The target was a gamma-glutamylcyclotransferase from Burkholderiaceae, or possibly one domain of it: MLRLVDMFFYGLHMDAAGLAKKGVHPRQPRIGYIRDHQIVVATKAVLTRADGKVAAGMVYALTHREIDRLYAGLDDYRAEAFIVQIDAPAQSDPVFIPALAMVHVAPCLHGALDADYITRLGAILTALGLPTSHLPHVG

The starting design was a 68-residue minibinder: SLADYFFPPVTKKKAEKAIRRIIKEAMEEVNRIMDEKGLSHSQIMDLHDEKKQEAEEEIEELLRKAAK

This is the structural model for those sequences.
């Protein structure tokens, strides 16, 4: 039986082509927002609590097997459950859905900037029409 | 009644706020249980599905009551 979990992505895996290269078929793409959170980018993107802020990303529906494949051997991450706001074209008010996201177990908000990572993330965000204002400046 | 006619936007907004609260509380419960137990990824996904289903049932009941 095919069971799907809505996954919220806020890093390089927002790129469906990148997921496809890992044998993951991202379904039902939706722009999503997590209220009272923000994405801080230094070495990598970190999803962290921030009252009054909004974290933007992509929601994809994945199978349990696809999620296991994506996170095999990634001991630095754990699943966390979130309520995610998505826009519904037929409705004037926001729609909220349950989702999972992988979050870093020991986030470093002040790590060294990785210019290549930030450039790649910026390109993905731009292609998706998502905000880039959270990205630090790199020369 | 005429009151129902003049308050549909308020009733809709109140229902949507309650739906948001139901989903939020369900996800908080998933996280609470995960913090108490060492769950595999498969167990976490099953727990998430279970709490999602419970939230959906509660929302259906809320909407059924609001239709009265």
């Amino acid at each position: 039986m095919l069971r799907l979990v809505d996954m919220f992505f806020y890093g390089l895996h927002m790129d469906a082509a990148g997921l496809a290269k890992k044998g993951v078929h991202p379904r039902q793409p939706r722009i999503g927002y997590i209220r009272d959170h923000q994405i801080v980018v230094a070495t990598k993107a970190v999803l962290t609590r921030a009252d009054g802020k909004v974290a933007a990303g992509m929601v994809y529906a994945l199978t349990h097997r696809e999620i296991d494949r994506l996170y095999a051997g990634l001991d630095d991450y754990r699943a966390e459950a979130f309520i995610v706001q998505i826009d519904a074209p037929a409705q004037s008010d926001p729609v909220f859905i349950p989702a999972l996201a992988m979050v870093h177990v020991a986030p470093c908000l002040h790590g060294a900037l990785d210019a290549d990572y930030i450039t790649r993330l910026g390109a993905i965000l731009t292609a998706l029409g998502l905000p880039t204002s959270h990205l630090p400046h790199v020369g | 009644s005429l009151a129902d006619y003049f308050f549909p936007p308020v009733t809709k907004k109140k229902a949507e706020k309650a739906i948001r609260r139901i989903i939020k509380e369900a996800m908080e419960e998933v996280n609470r249980i995960m913090d108490e137990k060492g769950l595999s990824h498969s167990q976490i996904m099953d727990l998430h599905d279970e709490k999602k289903q419970e939230a959906e049932e509660e929302i259906e009941e809320l909407l059924r009551k609001a239709a009265k």

The site centred on the target's strand residues Arg78 to Ile83 and Phe96 to Leu100, bordered by a loop carrying Asp93 and a helix carrying His64 and Ile67. The binder faced it with its second and third helices. Each trial altered the working design, the best variant so far, and was compared with it. All structures and outcomes here were computed from a structural model and, though plausible, remain unverified.

Trial 1 made the swap M45T in the binder's third helix, where methionine lay against the target's Val5, His64 and Ile67. The variant was predicted to bind far worse. It could not be placed reliably on the target, perhaps because threonine was too short and polar for this patch.

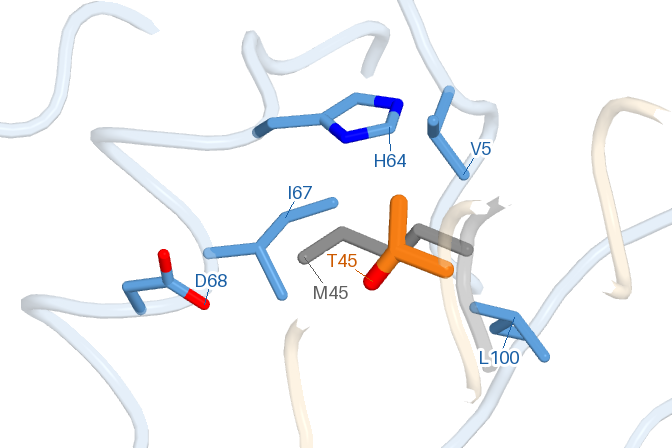
M45T is shown with the old side chain in gray, the new one in orange, and target residues including Val5, His64 and Ile67 in blue. In every panel, a dashed line is a polar contact in that particular model; the description keeps to bonds found in a majority of the models.

Trial 2 introduced N31Y in the second helix, replacing an asparagine that hydrogen-bonded to the backbone of target Ala81. The result was a large predicted loss. No convincing complex emerged, and the bulky ring probably could not reproduce that close bond.

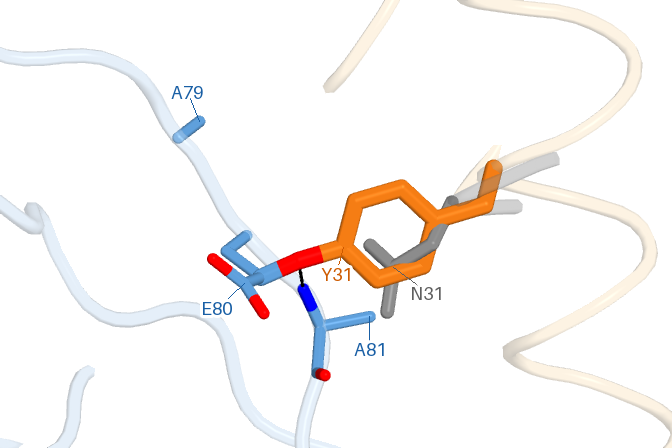
N31Y is shown with target Ala79, Glu80 and Ala81.

Trial 3 combined R20K with N31G. Binder Arg20 rested on the target's Phe96 and similarly charged Arg35, while Asn31 bonded to Ala81. The pair was predicted to diminish binding sharply, leaving no dependable pose. Lysine kept the positive charge and glycine removed the bonding side chain, but their effects could not be separated.

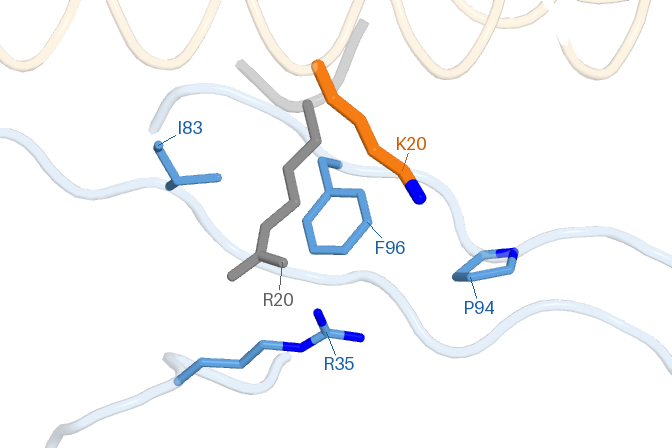
R20K is shown with target Arg35, Ile83, Pro94 and Phe96.

In trial 4, I23V altered a second-helix residue nestled among the target's Ile83, Phe96, Ile97 and Pro98. This variant was expected to be a much weaker binder. Its placement became uncertain, which suggested that the hydrophobic cluster was sensitive to losing even one carbon.

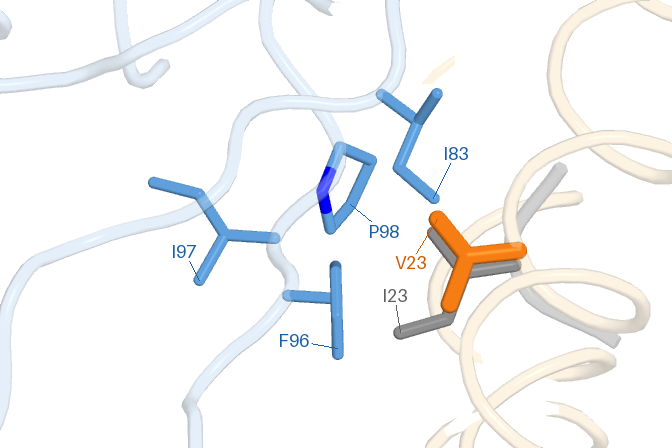
I23V is shown with target Ile83, Phe96, Ile97 and Pro98.

Trial 5 made the swap I23S within the same nonpolar cluster. Predicted binding fell steeply, and no reliable pose was found. Serine, small and polar, probably left the hydrophobic surface poorly covered.

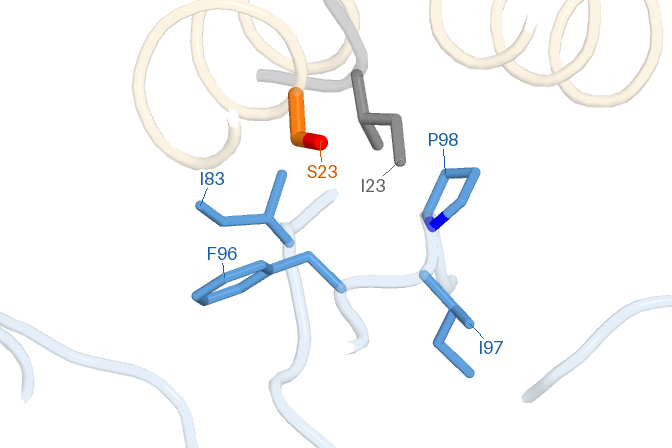
I23S is shown with target Ile83, Phe96, Ile97 and Pro98.

Trial 6 tested M27L, one helical turn along, where methionine contacted the target's Ala81, Phe82 and Pro98. The predicted loss was large, with no trustworthy arrangement of the complex. Leucine is also hydrophobic, but its branched shape may not have fitted where the longer, flexible methionine did.

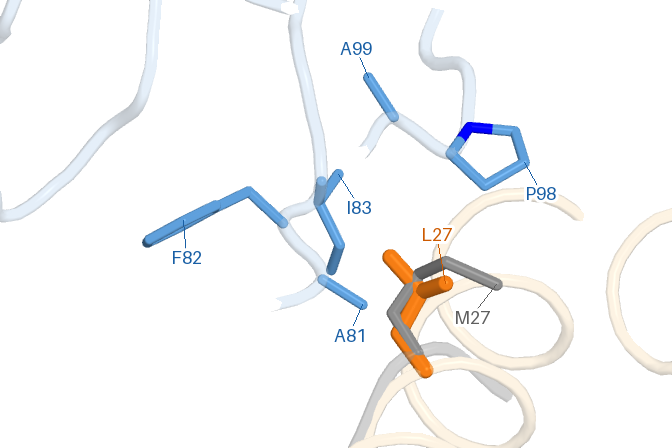
M27L is shown with target Ala81, Phe82 and Pro98.

Trial 7 introduced E16I in the second helix, where glutamate lay against the target's Asp93. The swap was predicted to boost binding greatly and entered the working design. Ile16 touched both Asp93 and Pro94, although binder Ile44 lost contact with target Ala79. The likely benefit was relief of repulsion between negative charges, together with nonpolar packing on the proline ring.

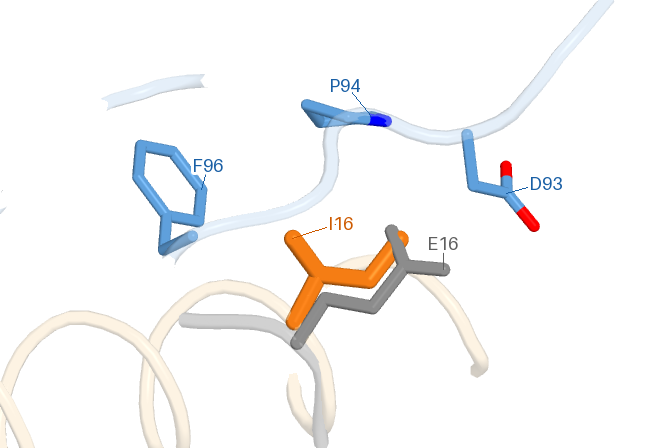
E16I is shown with target Asp93, Pro94 and Phe96.

Trial 8, N31W, replaced the asparagine bonded to the backbone of target Ala81. The variant was predicted to bind far worse than the working design and had no well-defined pose. Like tyrosine, tryptophan probably sacrificed the hydrogen bond while crowding the strand.

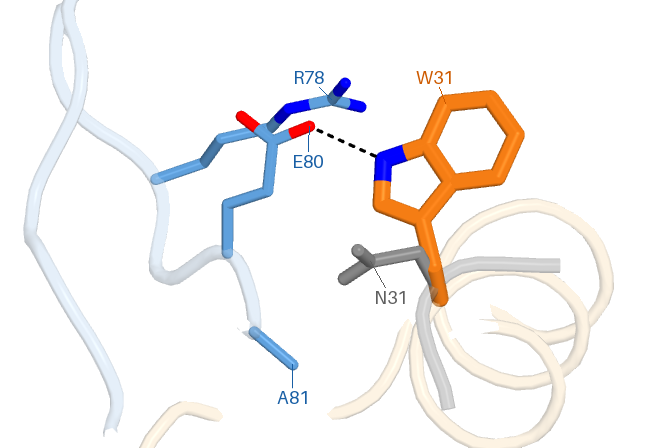
N31W is shown with target Arg78, Glu80 and Ala81.

Trial 9 paired K12H with I16W. Binder Lys12 formed a salt bridge with target Asp93, and Ile16 touched Asp93 and Pro94. Together the swaps brought a large predicted loss. His12 made no lasting contact, whereas Trp16 kept the loop contacts and reached target Phe96. The missing salt bridge, the bulk of tryptophan or both may have been responsible.

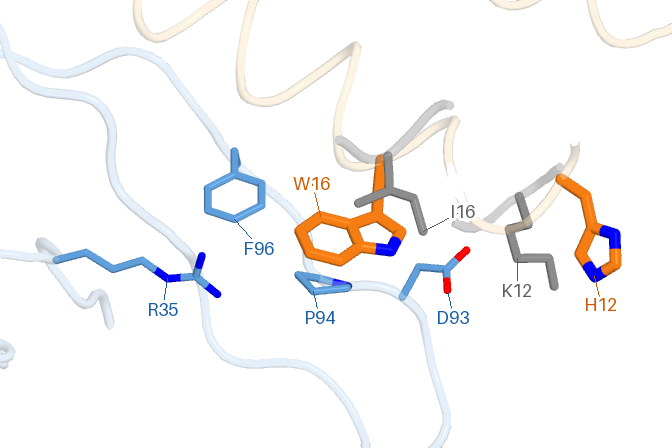
I16W and K12H are shown with target Arg35, Asp93, Pro94 and Phe96.

Trial 10 combined M34V and H48V. Binder Met34 touched target Glu80, while binder His48 lay along Pro98, Ala99 and Leu100 and hydrogen-bonded to the Ala99 backbone. The variant was expected to be a weaker binder. Val34 had no stable partner, Val48 retained only Leu100, and binder Asp49 lost its hydrogen bond to target His64. The short valines probably gave up more than new packing by binder Ile44 and Met45 restored.

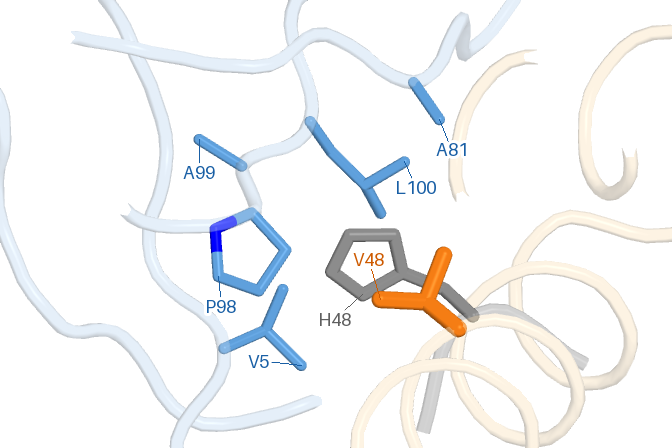
H48V is shown with target Pro98, Ala99 and Leu100.

Trial 11 joined I23T to H41I. Binder Ile23 occupied the hydrophobic cluster, whereas His41, in the third helix, only grazed the target's Asp68, Ala79 and Met102. The combination was predicted to diminish binding. Thr23 kept just Ile83 and Pro98, while Ile41 met the target's His64, Ile67 and Asp68. The salt bridge from binder Asp35 to target Arg78 disappeared, as did the bond from His48 to Ala99. Poorer filling at position 23 would agree with the earlier trials, though neither swap was tested alone.

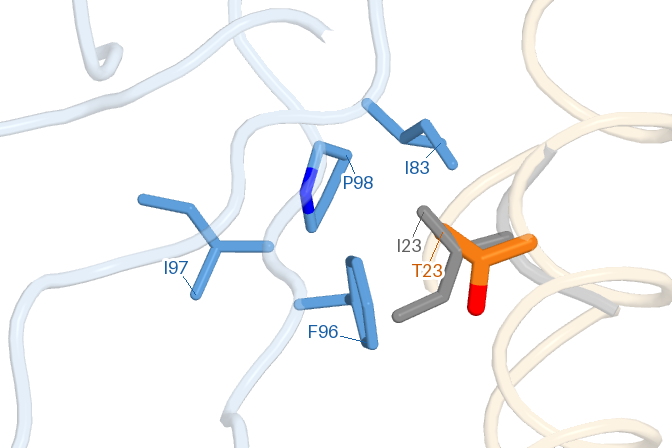
I23T is shown with target Ile83, Phe96, Ile97 and Pro98.

In trial 12, D46Q replaced a third-helix aspartate that formed a salt bridge with target Arg3. Predicted binding was essentially unchanged, and the working design kept Asp46. Glutamine merely brushed Arg3 and His64, suggesting that the bridge contributed little.

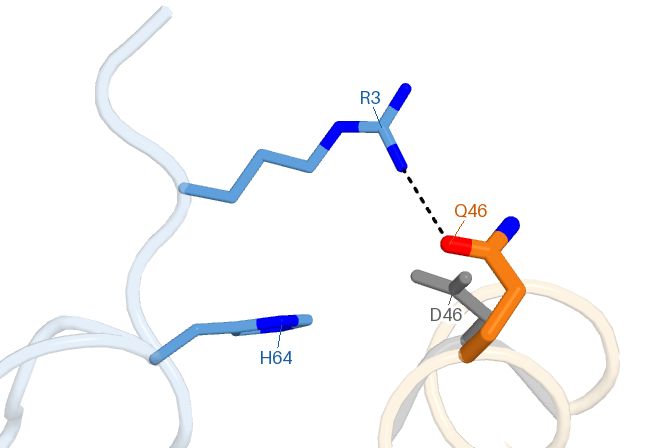
D46Q is shown with target Arg3 and His64.

Trial 13 applied M27L with Ile16 now present, exchanging the methionine that rested on target Ala81, Phe82 and Pro98. The variant was predicted to bind far worse and again could not be positioned with confidence. This supported the inference that shape mattered here as well as hydrophobicity.

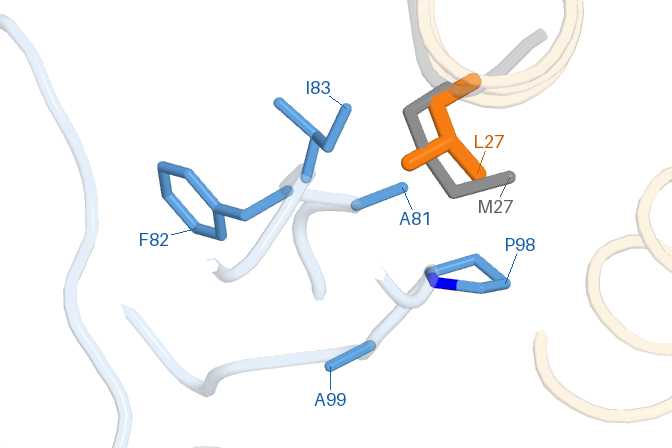
M27L is shown with target Ala81, Phe82 and Pro98.

Trial 14 made the swap H48W, where histidine lay along target Pro98 to Leu100 and bonded to the Ala99 backbone. A large predicted loss followed, without a credible pose. The larger ring probably could not fit while preserving the hydrogen bond, which valine had also lacked.

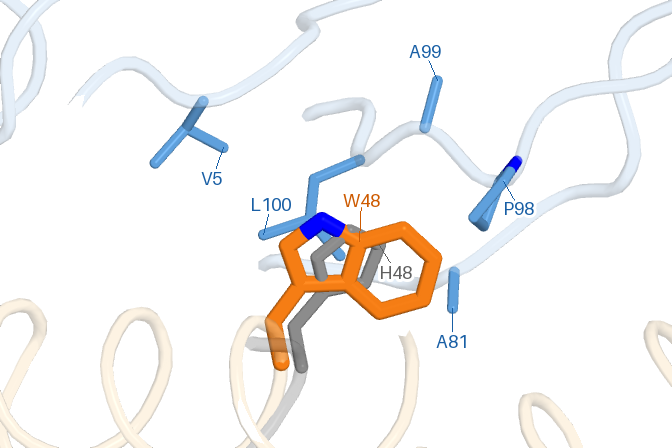
H48W is shown with target Pro98, Ala99 and Leu100.

Trial 15 combined R20E and H41L. Binder Arg20 contacted the target's Arg35, Ile83 and Phe96, while His41 skimmed Asp68, Ala79 and Met102. The variant was expected to be a stronger binder and became the working design. Glu20 formed a salt bridge with Arg35 and stayed against Phe96, and Leu41 met target Ile67. Binder Ile44 and Met45 also gained contact with target Ala79 and Val5, respectively. Turning repulsion into attraction and adding hydrophobic contact were both plausible causes, and the trial did not distinguish them.

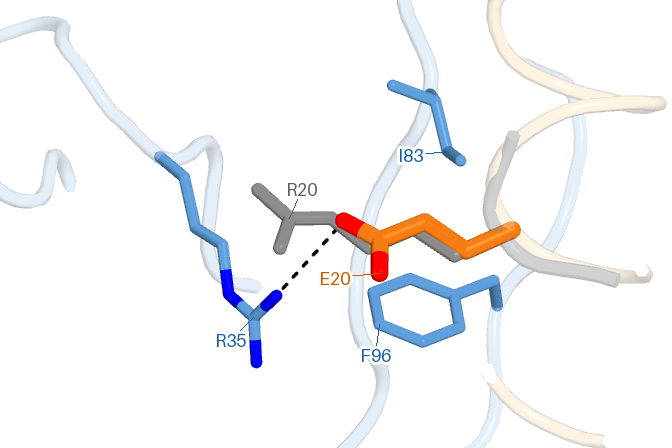
R20E is shown with target Arg35, Ile83 and Phe96.

Trial 16 introduced N31L at the asparagine bonded to target Ala81. It was predicted to bind worse. Leucine sat against Glu80 and Ala81, but its side chain could not form a hydrogen bond, so packing alone seemed an inadequate substitute.

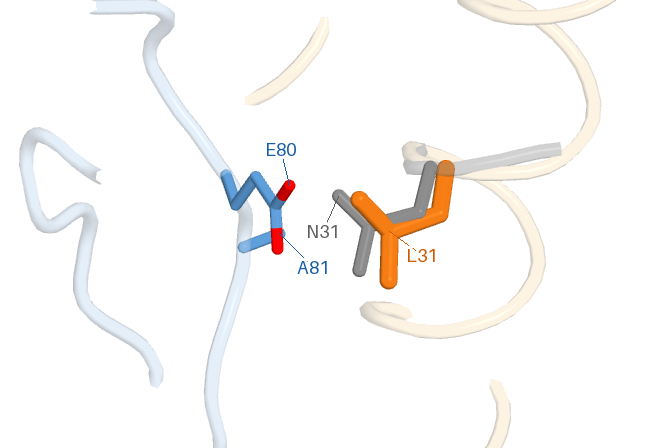
N31L is shown with target Glu80 and Ala81.

The best design in the series carried E16I, R20E and H41L, had a confidently modelled interface, and was predicted to bind far better than the start: SLADYFFPPVTKKKAIKAIERIIKEAMEEVNRIMDEKGLSLSQIMDLHDEKKQEAEEEIEELLRKAAK

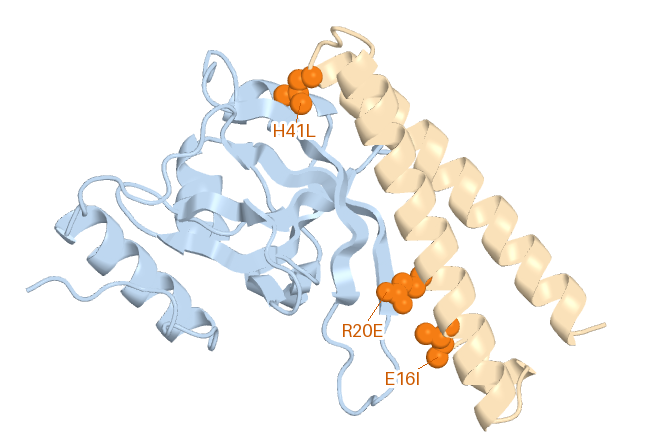
The final complex is shown with the target in pale blue, the binder in pale orange, and the side chains changed by E16I, R20E and H41L as orange spheres.

Overall, the predictions favored a closely fitted hydrophobic centre: binder Ile23 in the cluster around target Ile83 and Pro98, Met27 against Ala81 and Phe82, and Met45 against Val5 and Ile67. They also favored polar side chains able to hydrogen-bond to the target's strand backbone, namely Asn31 to Ala81 and His48 to Ala99. At the edges, a nonpolar Ile16 suited the target loop better than glutamate. Positive Lys12 near target Asp93, negative Glu20 near target Arg35 and nonpolar Leu41 were also preferred, though only on the evidence of paired swaps, while position 46 tolerated losing its charge. The features to avoid were like charges facing each other, shortened or newly branched side chains in the hydrophobic centre, and replacements for the backbone-bonding residues, especially large aromatic ones.